Client: The target is a protein of the SMI1 / KNR4 family (SUKH-1), from Chitinophagaceae.

Target sequence: MKSYLEKLAKNFTPSIPATHDGIAEAERHFNISFPTDYKEFLLFTNGLEGEVDDGYLVLWSAKELIELNTTYHVTEFIEQIIIFGSDGAEEAFAFDISGTQPSIVKLPFIGMGYIPNEKLADTFEAFLLQKI

Starting minibinder: SVPRVKRLFRLAVMNFFLNFKESFKTLQKKNGVLTDEQIKEFLKRAAEAFKELVAHYKKQLEEEKKKEQ

Predicted starting complex, target first:
Amino acid sequence: MKSYLEKLAKNFTPSIPATHDGIAEAERHFNISFPTDYKEFLLFTNGLEGEVDDGYLVLWSAKELIELNTTYHVTEFIEQIIIFGSDGAEEAFAFDISGTQPSIVKLPFIGMGYIPNEKLADTFEAFLLQKI
Amino acid sequence: SVPRVKRLFRLAVMNFFLNFKESFKTLQKKNGVLTDEQIKEFLKRAAEAFKELVAHYKKQLEEEKKKEQ
């Protein structure tokens, strides 16, 4: 088990794992390949939610990725962003897929595309380690 | 229950985004092409309303957690 997932397990009760098919469906929906560390996370726990040192953390399930990016109309407001979670409040966490490798950004749910994104990390693992 | 409150919050947020989209479409139909300043003002007011929704949910969640202690 990867060390960051061991650390995560100390702080959270995991939900059921995502399936490979569920992750593949999300990748097909967004027409991308998710970062390996993020897929490993989903295969360990299909999302999570709870208190962290730096506030609150919500990470969506593979199915919620598809559903919520659609329901929140993300592509109507901003390009090359896939939201994968939130602080449980007004701020979303997302992959910025504009570069050669996805990076992690923070942006407001209301105002995306009009308020500049804040870069948080180069990888999902680095982002997660900052939160836990 | 805490899981029920969380589920109700998720539904409230989804409904908020539906109403937000419809309100934005209505504004566009009344005014035609919106200026950046008109869009920013609309988004500012929508963000304030969303913040109030979140505050209400956080209060309900805390109250429900106390009942389960």

Consultant: All structures and outcomes here are computed, not measured, with each effect judged by comparing predicted interfaces.

Client: The first round is Met14Gln, in the binder's first helix, where the methionine rests against the target's Thr71. What happens?

Consultant: Predicted binding is stronger, and this becomes the working design. Gln14 rests against the same threonine. A polar amide may suit that hydroxyl-bearing neighbour better, though no new hydrogen bond appears.

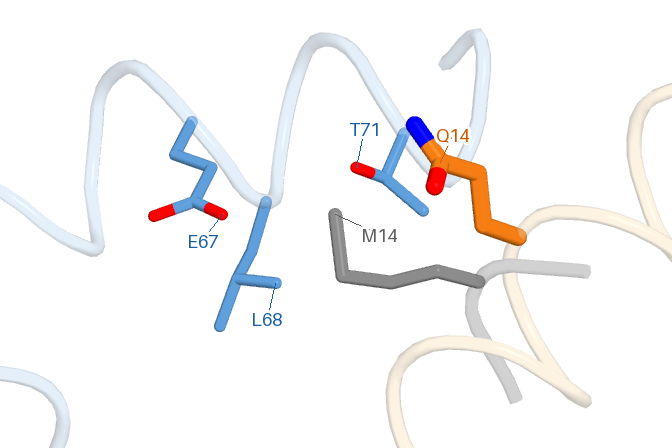
Met14Gln beside the target's Glu67, Leu68 and Thr71, with the old side chain gray, the new one orange and target residues blue. Each close-up shows one of several predicted models, with close polar atoms joined by dashes; the description keeps to bonds found in a majority of the models.

Client: In the second helix, the binder's Ala47 sits against the target's Ile110. How does Ala47Lys fare?

Consultant: It is predicted to be harmful, so alanine stays. Lysine still meets Ile110, while the binder's Val54 loses a contact with the target's Glu90. A long, charged side chain is probably a poor partner for the nonpolar isoleucine.

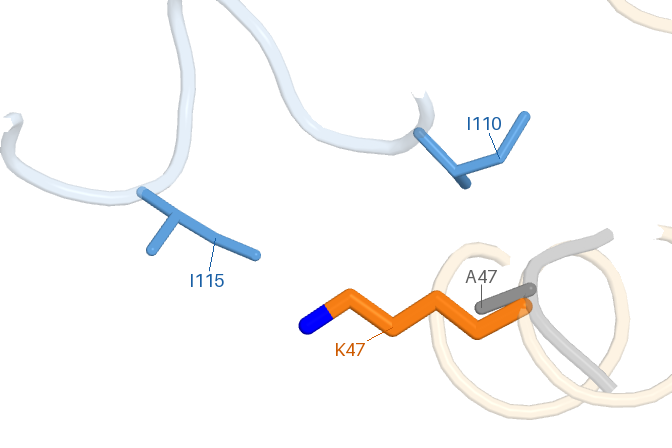
Ala47Lys with the target's Ile110 and Ile115.

Client: What about Lys67Arg, near the end of the second helix, where the lysine has no lasting contact with the target?

Consultant: Predicted binding is stronger, and Arg67 joins the working design. Arginine makes no lasting contact either, and the binder's Val54 again parts from the target's Glu90, so the contacts don't explain the gain.

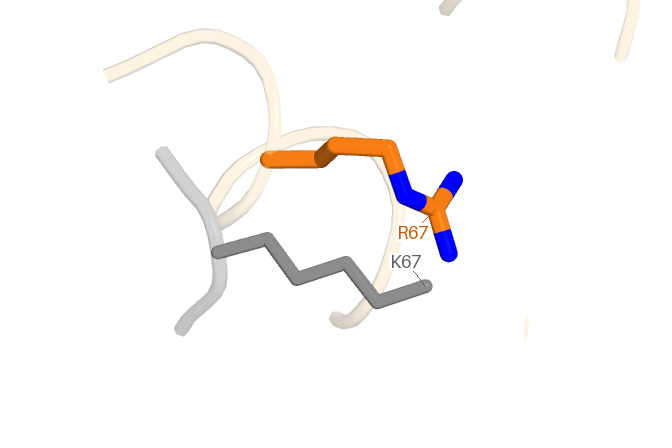
Lys67Arg, with no target residue near enough to draw.

Client: The binder's Phe9, in the first helix, also lacks a consistent partner on the target. What does Phe9Gln do?

Consultant: Predicted binding is about the same, and the working design keeps Phe9. Glutamine finds no partner either, which fits the lack of effect.

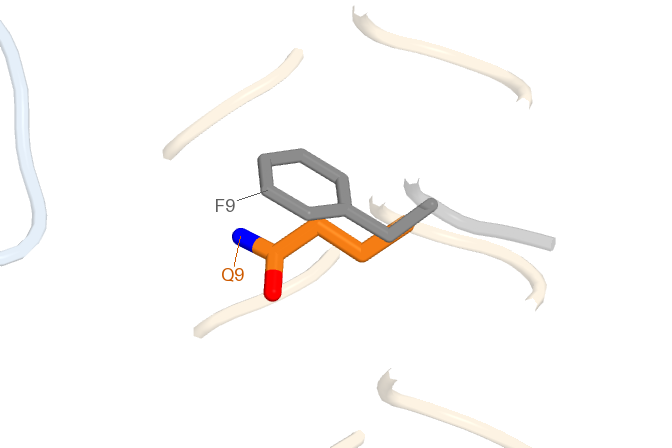
Phe9Gln, with no target residue in drawing range.

Client: Back at the alanine facing the target's Ile110, what comes of Ala47Asp?

Consultant: Predicted binding is far weaker, and the mutation is dropped. The binder can't be placed reliably, so there are no new contacts to describe. Plausibly, a carboxylate is costly to bury against Ile110 and is repelled by the target's nearby Glu90.

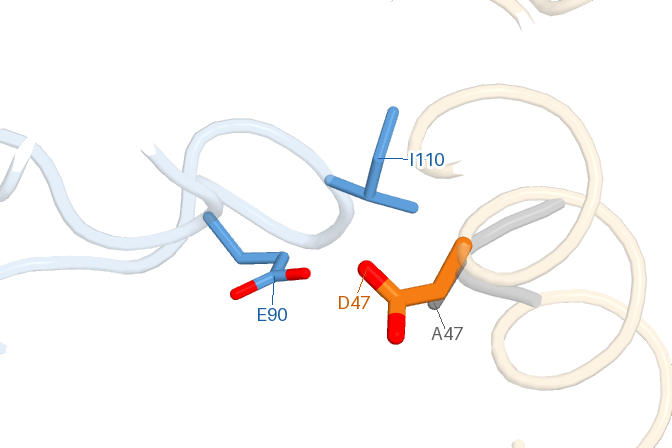
Ala47Asp with the target's Glu90 and Ile110.

Client: This round pairs Lys21His with Ala46Gln. In the first helix, Lys21 lies against the target's His73 and Glu76, forming a salt bridge with the latter. In the second, Ala46 only grazes the target's Ile110. And the result?

Consultant: The pair is predicted to be harmful, and neither is kept. His21 retains both neighbours but trades the salt bridge for a hydrogen bond, while the binder's Phe16 gains contact with Ile110. Losing the charge pair is a reasonable suspect, but the two mutations aren't separated.

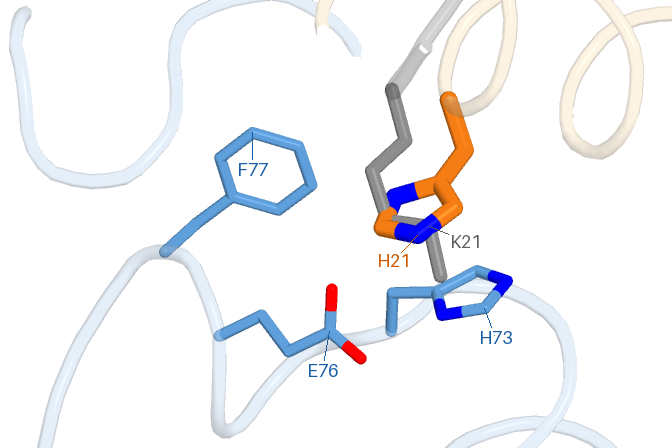
Lys21His with the target's His73, Glu76 and Phe77.

Client: The binder's Val54, in the second helix, touches the target's Ala89. What about Val54Leu?

Consultant: Predicted binding is weaker, so valine remains. Leucine reaches both Ala89 and Glu90, and the binder's Phe16 meets the target's Ile110. However, the binder's Lys6 loses its salt bridge to the target's Glu49, and its Lys21 leaves the target's His73. Fitting leucine may nudge the binder at the expense of distant contacts.

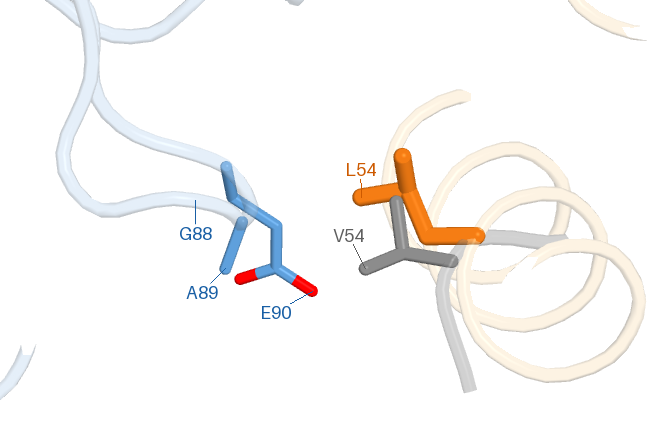
Val54Leu with the target's Gly88, Ala89 and Glu90.

Client: Now Pro3Ala comes with Val54Ile. Pro3, at the start of the first helix, has no regular target contact, and Val54 touches Ala89 as before. How do they do?

Consultant: Together they are predicted to be helpful, and both enter the working design. Ile54 reaches Ala89 and Glu90 as leucine does, but without the losses elsewhere, and the binder's Phe24 gains contact with the target's Phe77. Isoleucine branches near the backbone like valine, so it may add reach while preserving the fit. Ala3 could also affect the start of the helix, so neither gets sole credit.

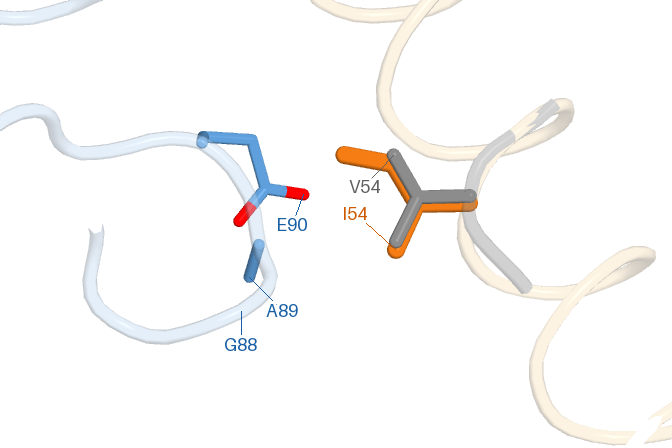
Val54Ile with the target's Gly88, Ala89 and Glu90.

Client: In the first helix, the binder's Phe17 nestles among the target's Tyr72, Phe109 and Ile110. What is the effect of Phe17Leu?

Consultant: It leaves predicted binding weaker, and Phe17 stays. Leucine holds only Tyr72. Nearby, the binder's Gln14 picks up Tyr72, its Lys21 moves from the target's His73 to Phe77, and its Phe24 loses Phe77. Leucine is hydrophobic too, but seems a poor substitute for a broad ring in this aromatic patch.

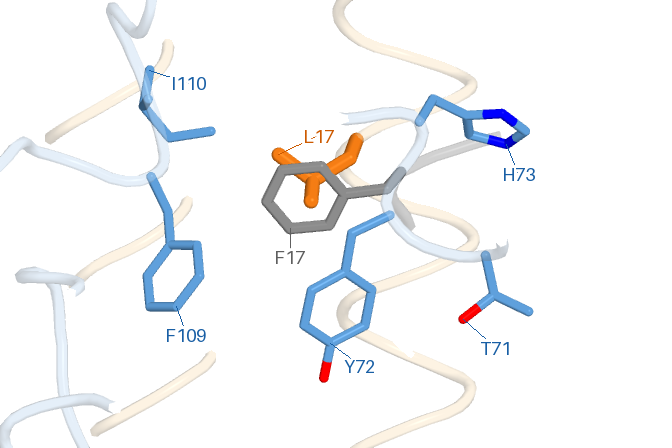
Phe17Leu with the target's Tyr72, Phe109, Ile110 and neighbours.

Client: Further along that helix, Lys25 just brushes the target's Glu76. What happens with Lys25Leu?

Consultant: It is predicted to be harmless, but brings no gain and isn't kept. Leu25 has no lasting target contact, and the binder's Phe24 slips off the target's Phe77. The lysine's glancing approach to Glu76 apparently contributes little.

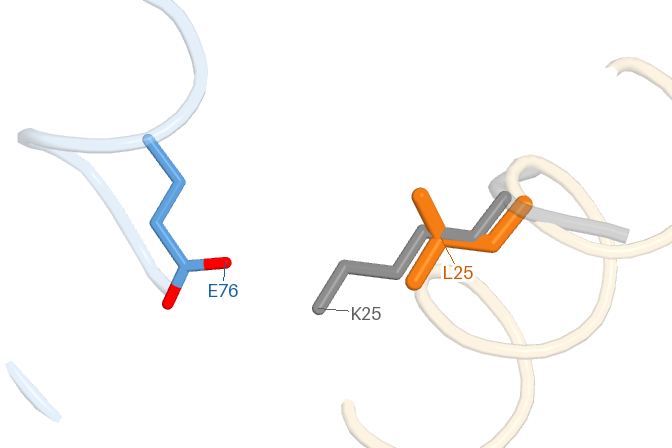
Lys25Leu with the target's Glu76.

Client: Phe9Gln returns, now on the design carrying Ala3 and Ile54. Phe9 still has no consistent target partner. What is the prediction?

Consultant: This time predicted binding is weaker, so Phe9 is retained. Gln9 again has no partner, and the contacts don't account for the difference. A mutation that looks neutral in one design need not be so in another.

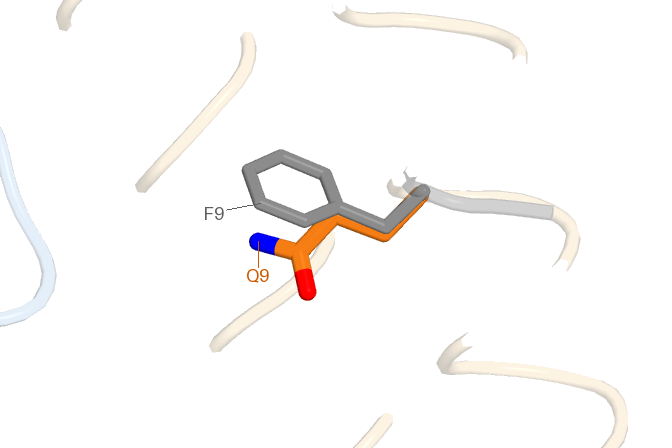
Phe9Gln, with no target residue close enough to show.

Client: Ala47Lys also comes up again, with the alanine still against the target's Ile110. How does it go here?

Consultant: It is predicted to be very harmful and is discarded. Lys47 still touches Ile110, so the contacts alone don't explain the size of the drop. With both charges faring badly, I infer that this spot prefers something small and nonpolar.

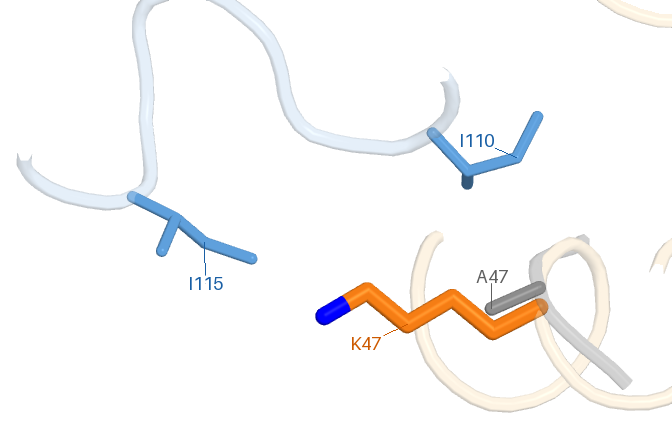
Ala47Lys beside the target's Ile110 and Ile115.

Client: What if Phe17Leu and Ala47Lys come together? Both original residues touch the target's Ile110, and Phe17 also meets its Tyr72 and Phe109.

Consultant: Predicted binding is weaker, and the working design stands. Leu17 keeps only Tyr72, while Lys47 stays on Ile110. The binder's Gln14 gains Tyr72, and its Lys21 replaces its Phe24 on the target's Phe77. The drop is milder than with Ala47Lys alone, perhaps because a smaller residue at 17 leaves lysine more room.

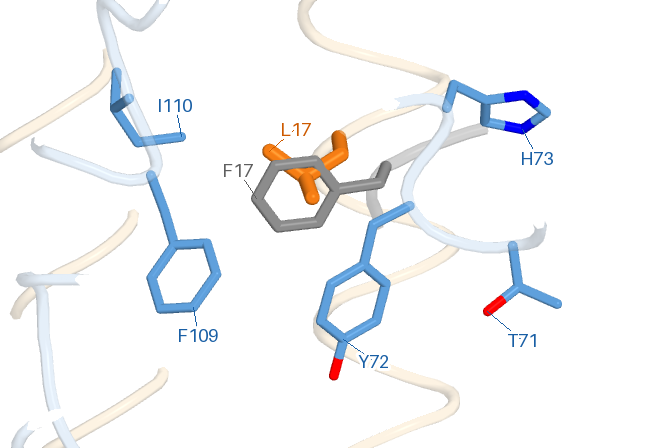
Phe17Leu among target residues including Tyr72, Phe109 and Ile110.

Client: Next are Lys6Trp and Leu18Lys, both in the first helix. Lys6 has the salt bridge to the target's Glu49, and Leu18 skims the target's His73. What follows?

Consultant: Predicted binding is essentially unchanged, and neither is adopted. The binder sits differently, with Trp6 lacking a stable contact and Lys18 lying against the target's Tyr72. The new arrangement may offset the lost salt bridge, so this doesn't show that Lys6 is dispensable.

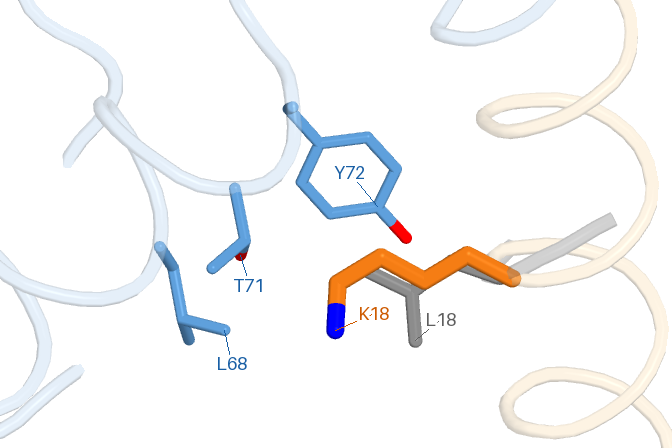
Leu18Lys with the target's Leu68, Thr71 and Tyr72, the old binder overlaid on the new pose.

Client: In the same helix, Arg10 forms a salt bridge with the target's Glu64 and leans on its Leu68. What does Arg10Asn do?

Consultant: Predicted binding is much weaker, so arginine stays. Asn10 only grazes the target's Leu68 and Thr71. The binder's Val13 takes over Thr71 from Gln14, while its Lys21 and Phe24 lose the target's His73 and Phe77, respectively. Short, neutral asparagine likely can't replace either arginine's charge or its reach.

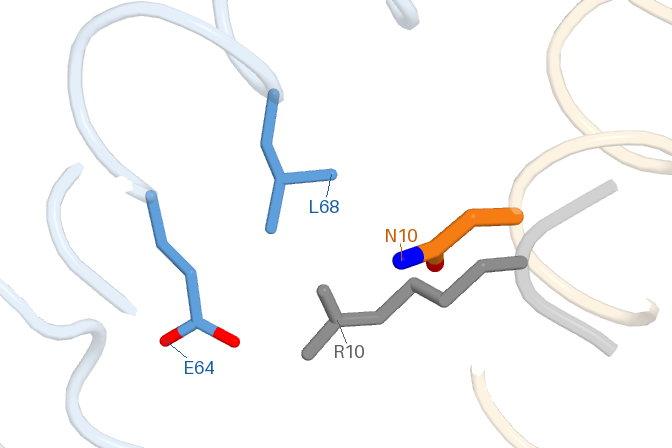
Arg10Asn with the target's Glu64 and Leu68.

Client: And Ala46Leu, in the second helix, where the alanine scarcely reaches the target's Ile110?

Consultant: That is predicted to be harmless, with no real gain, and Ala46 remains. The binder takes a different pose, in which Leu46 just brushes the target's Glu90. The extra bulk seems to find little to grip.

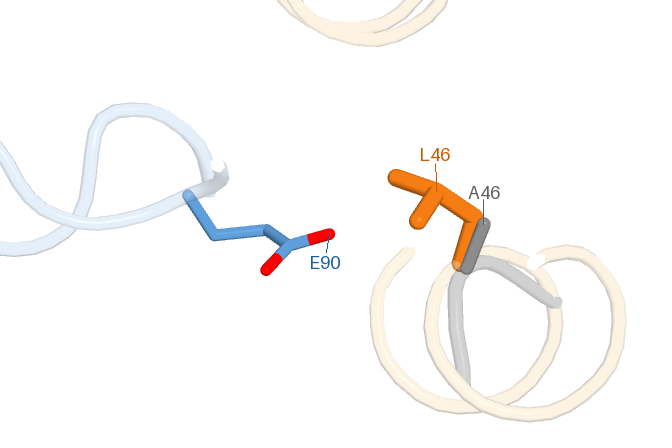
Ala46Leu with the target's Glu90, the old binder overlaid on the new pose.

Client: What about Phe17Leu with Leu43Asn? Phe17 touches the target's Tyr72, Phe109 and Ile110, and Leu43, in the second helix, covers the target's Gly111 and Tyr114.

Consultant: The combination is predicted to be very harmful, and both are dropped. The binder shifts. Leu17 now keeps all three partners, while Asn43 holds Gly111 but exchanges Tyr114 for the target's Phe77. The binder's Val13 gains the target's Ala89, and its Lys21 gains the target's Thr71 and Tyr72. However, the binder's Lys6 and Arg10 lose their salt bridges, and Arg10 leaves the target's Leu68. A polar residue at 43 may unsettle the hydrophobic fit, though Leu43Asn isn't tried alone.

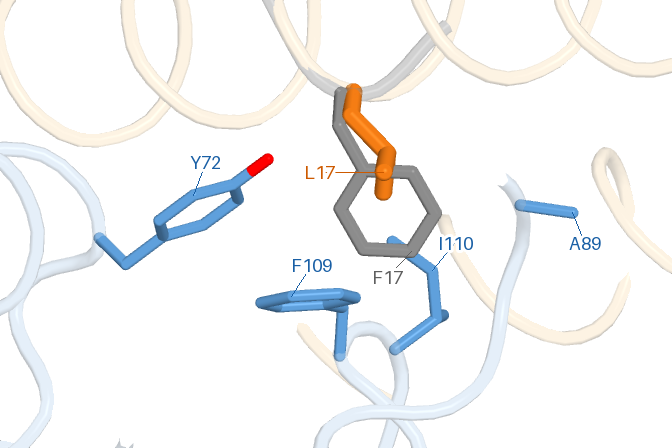
Phe17Leu with the target's Tyr72, Ala89, Phe109 and Ile110, the old binder overlaid on the new pose.

Client: Which design comes out best overall?

Consultant: The one carrying Pro3Ala, Met14Gln, Val54Ile and Lys67Arg. Its predicted binding is far stronger than the starting design's, and its interface is modelled with confidence.

Final sequence: SVARVKRLFRLAVQNFFLNFKESFKTLQKKNGVLTDEQIKEFLKRAAEAFKELIAHYKKQLEEEKKREQ

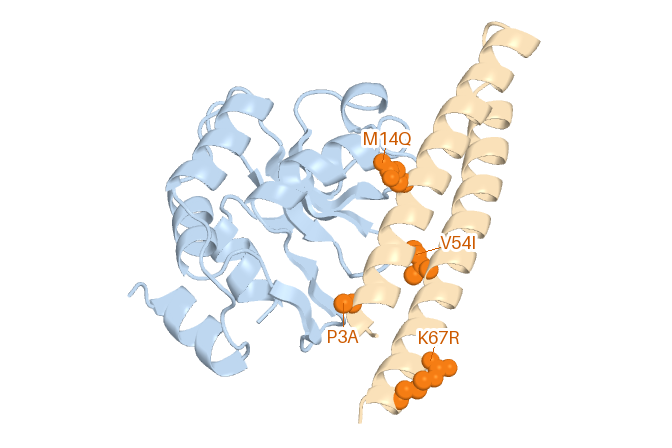
The whole final complex, with the target pale blue, the binder pale orange and side chains that differ from the start as orange spheres.

Client: So what does this target want from a binder?

Consultant: The predictions favor a hydrophobic centre over the target's Tyr72, Phe109 and Ile110, with an aromatic ring at binder position 17, a small alanine at 47 and, less certainly, leucine at 43. The binder's Val13, Phe20, Phe24, Ile39 and Phe50 extend that surface, and its Lys51 meets the target's Glu90, though none of these is varied.

Around that centre, they favor long, positive side chains facing the target's glutamates. The case is clearest for Arg10 with Glu64, suggestive for Lys21 with Glu76, and open for Lys6 with Glu49. They prefer glutamine to methionine at binder position 14, and favor isoleucine at 54 when it comes with Ala3. Arg67 and, in the later design, Phe9 are preferred for reasons the contacts don't reveal.

They argue against either charge at binder position 47, leucine at 17 or 54, and a short, neutral residue at 10. A new contact is not enough for a predicted gain, especially when an existing salt bridge is lost along the way.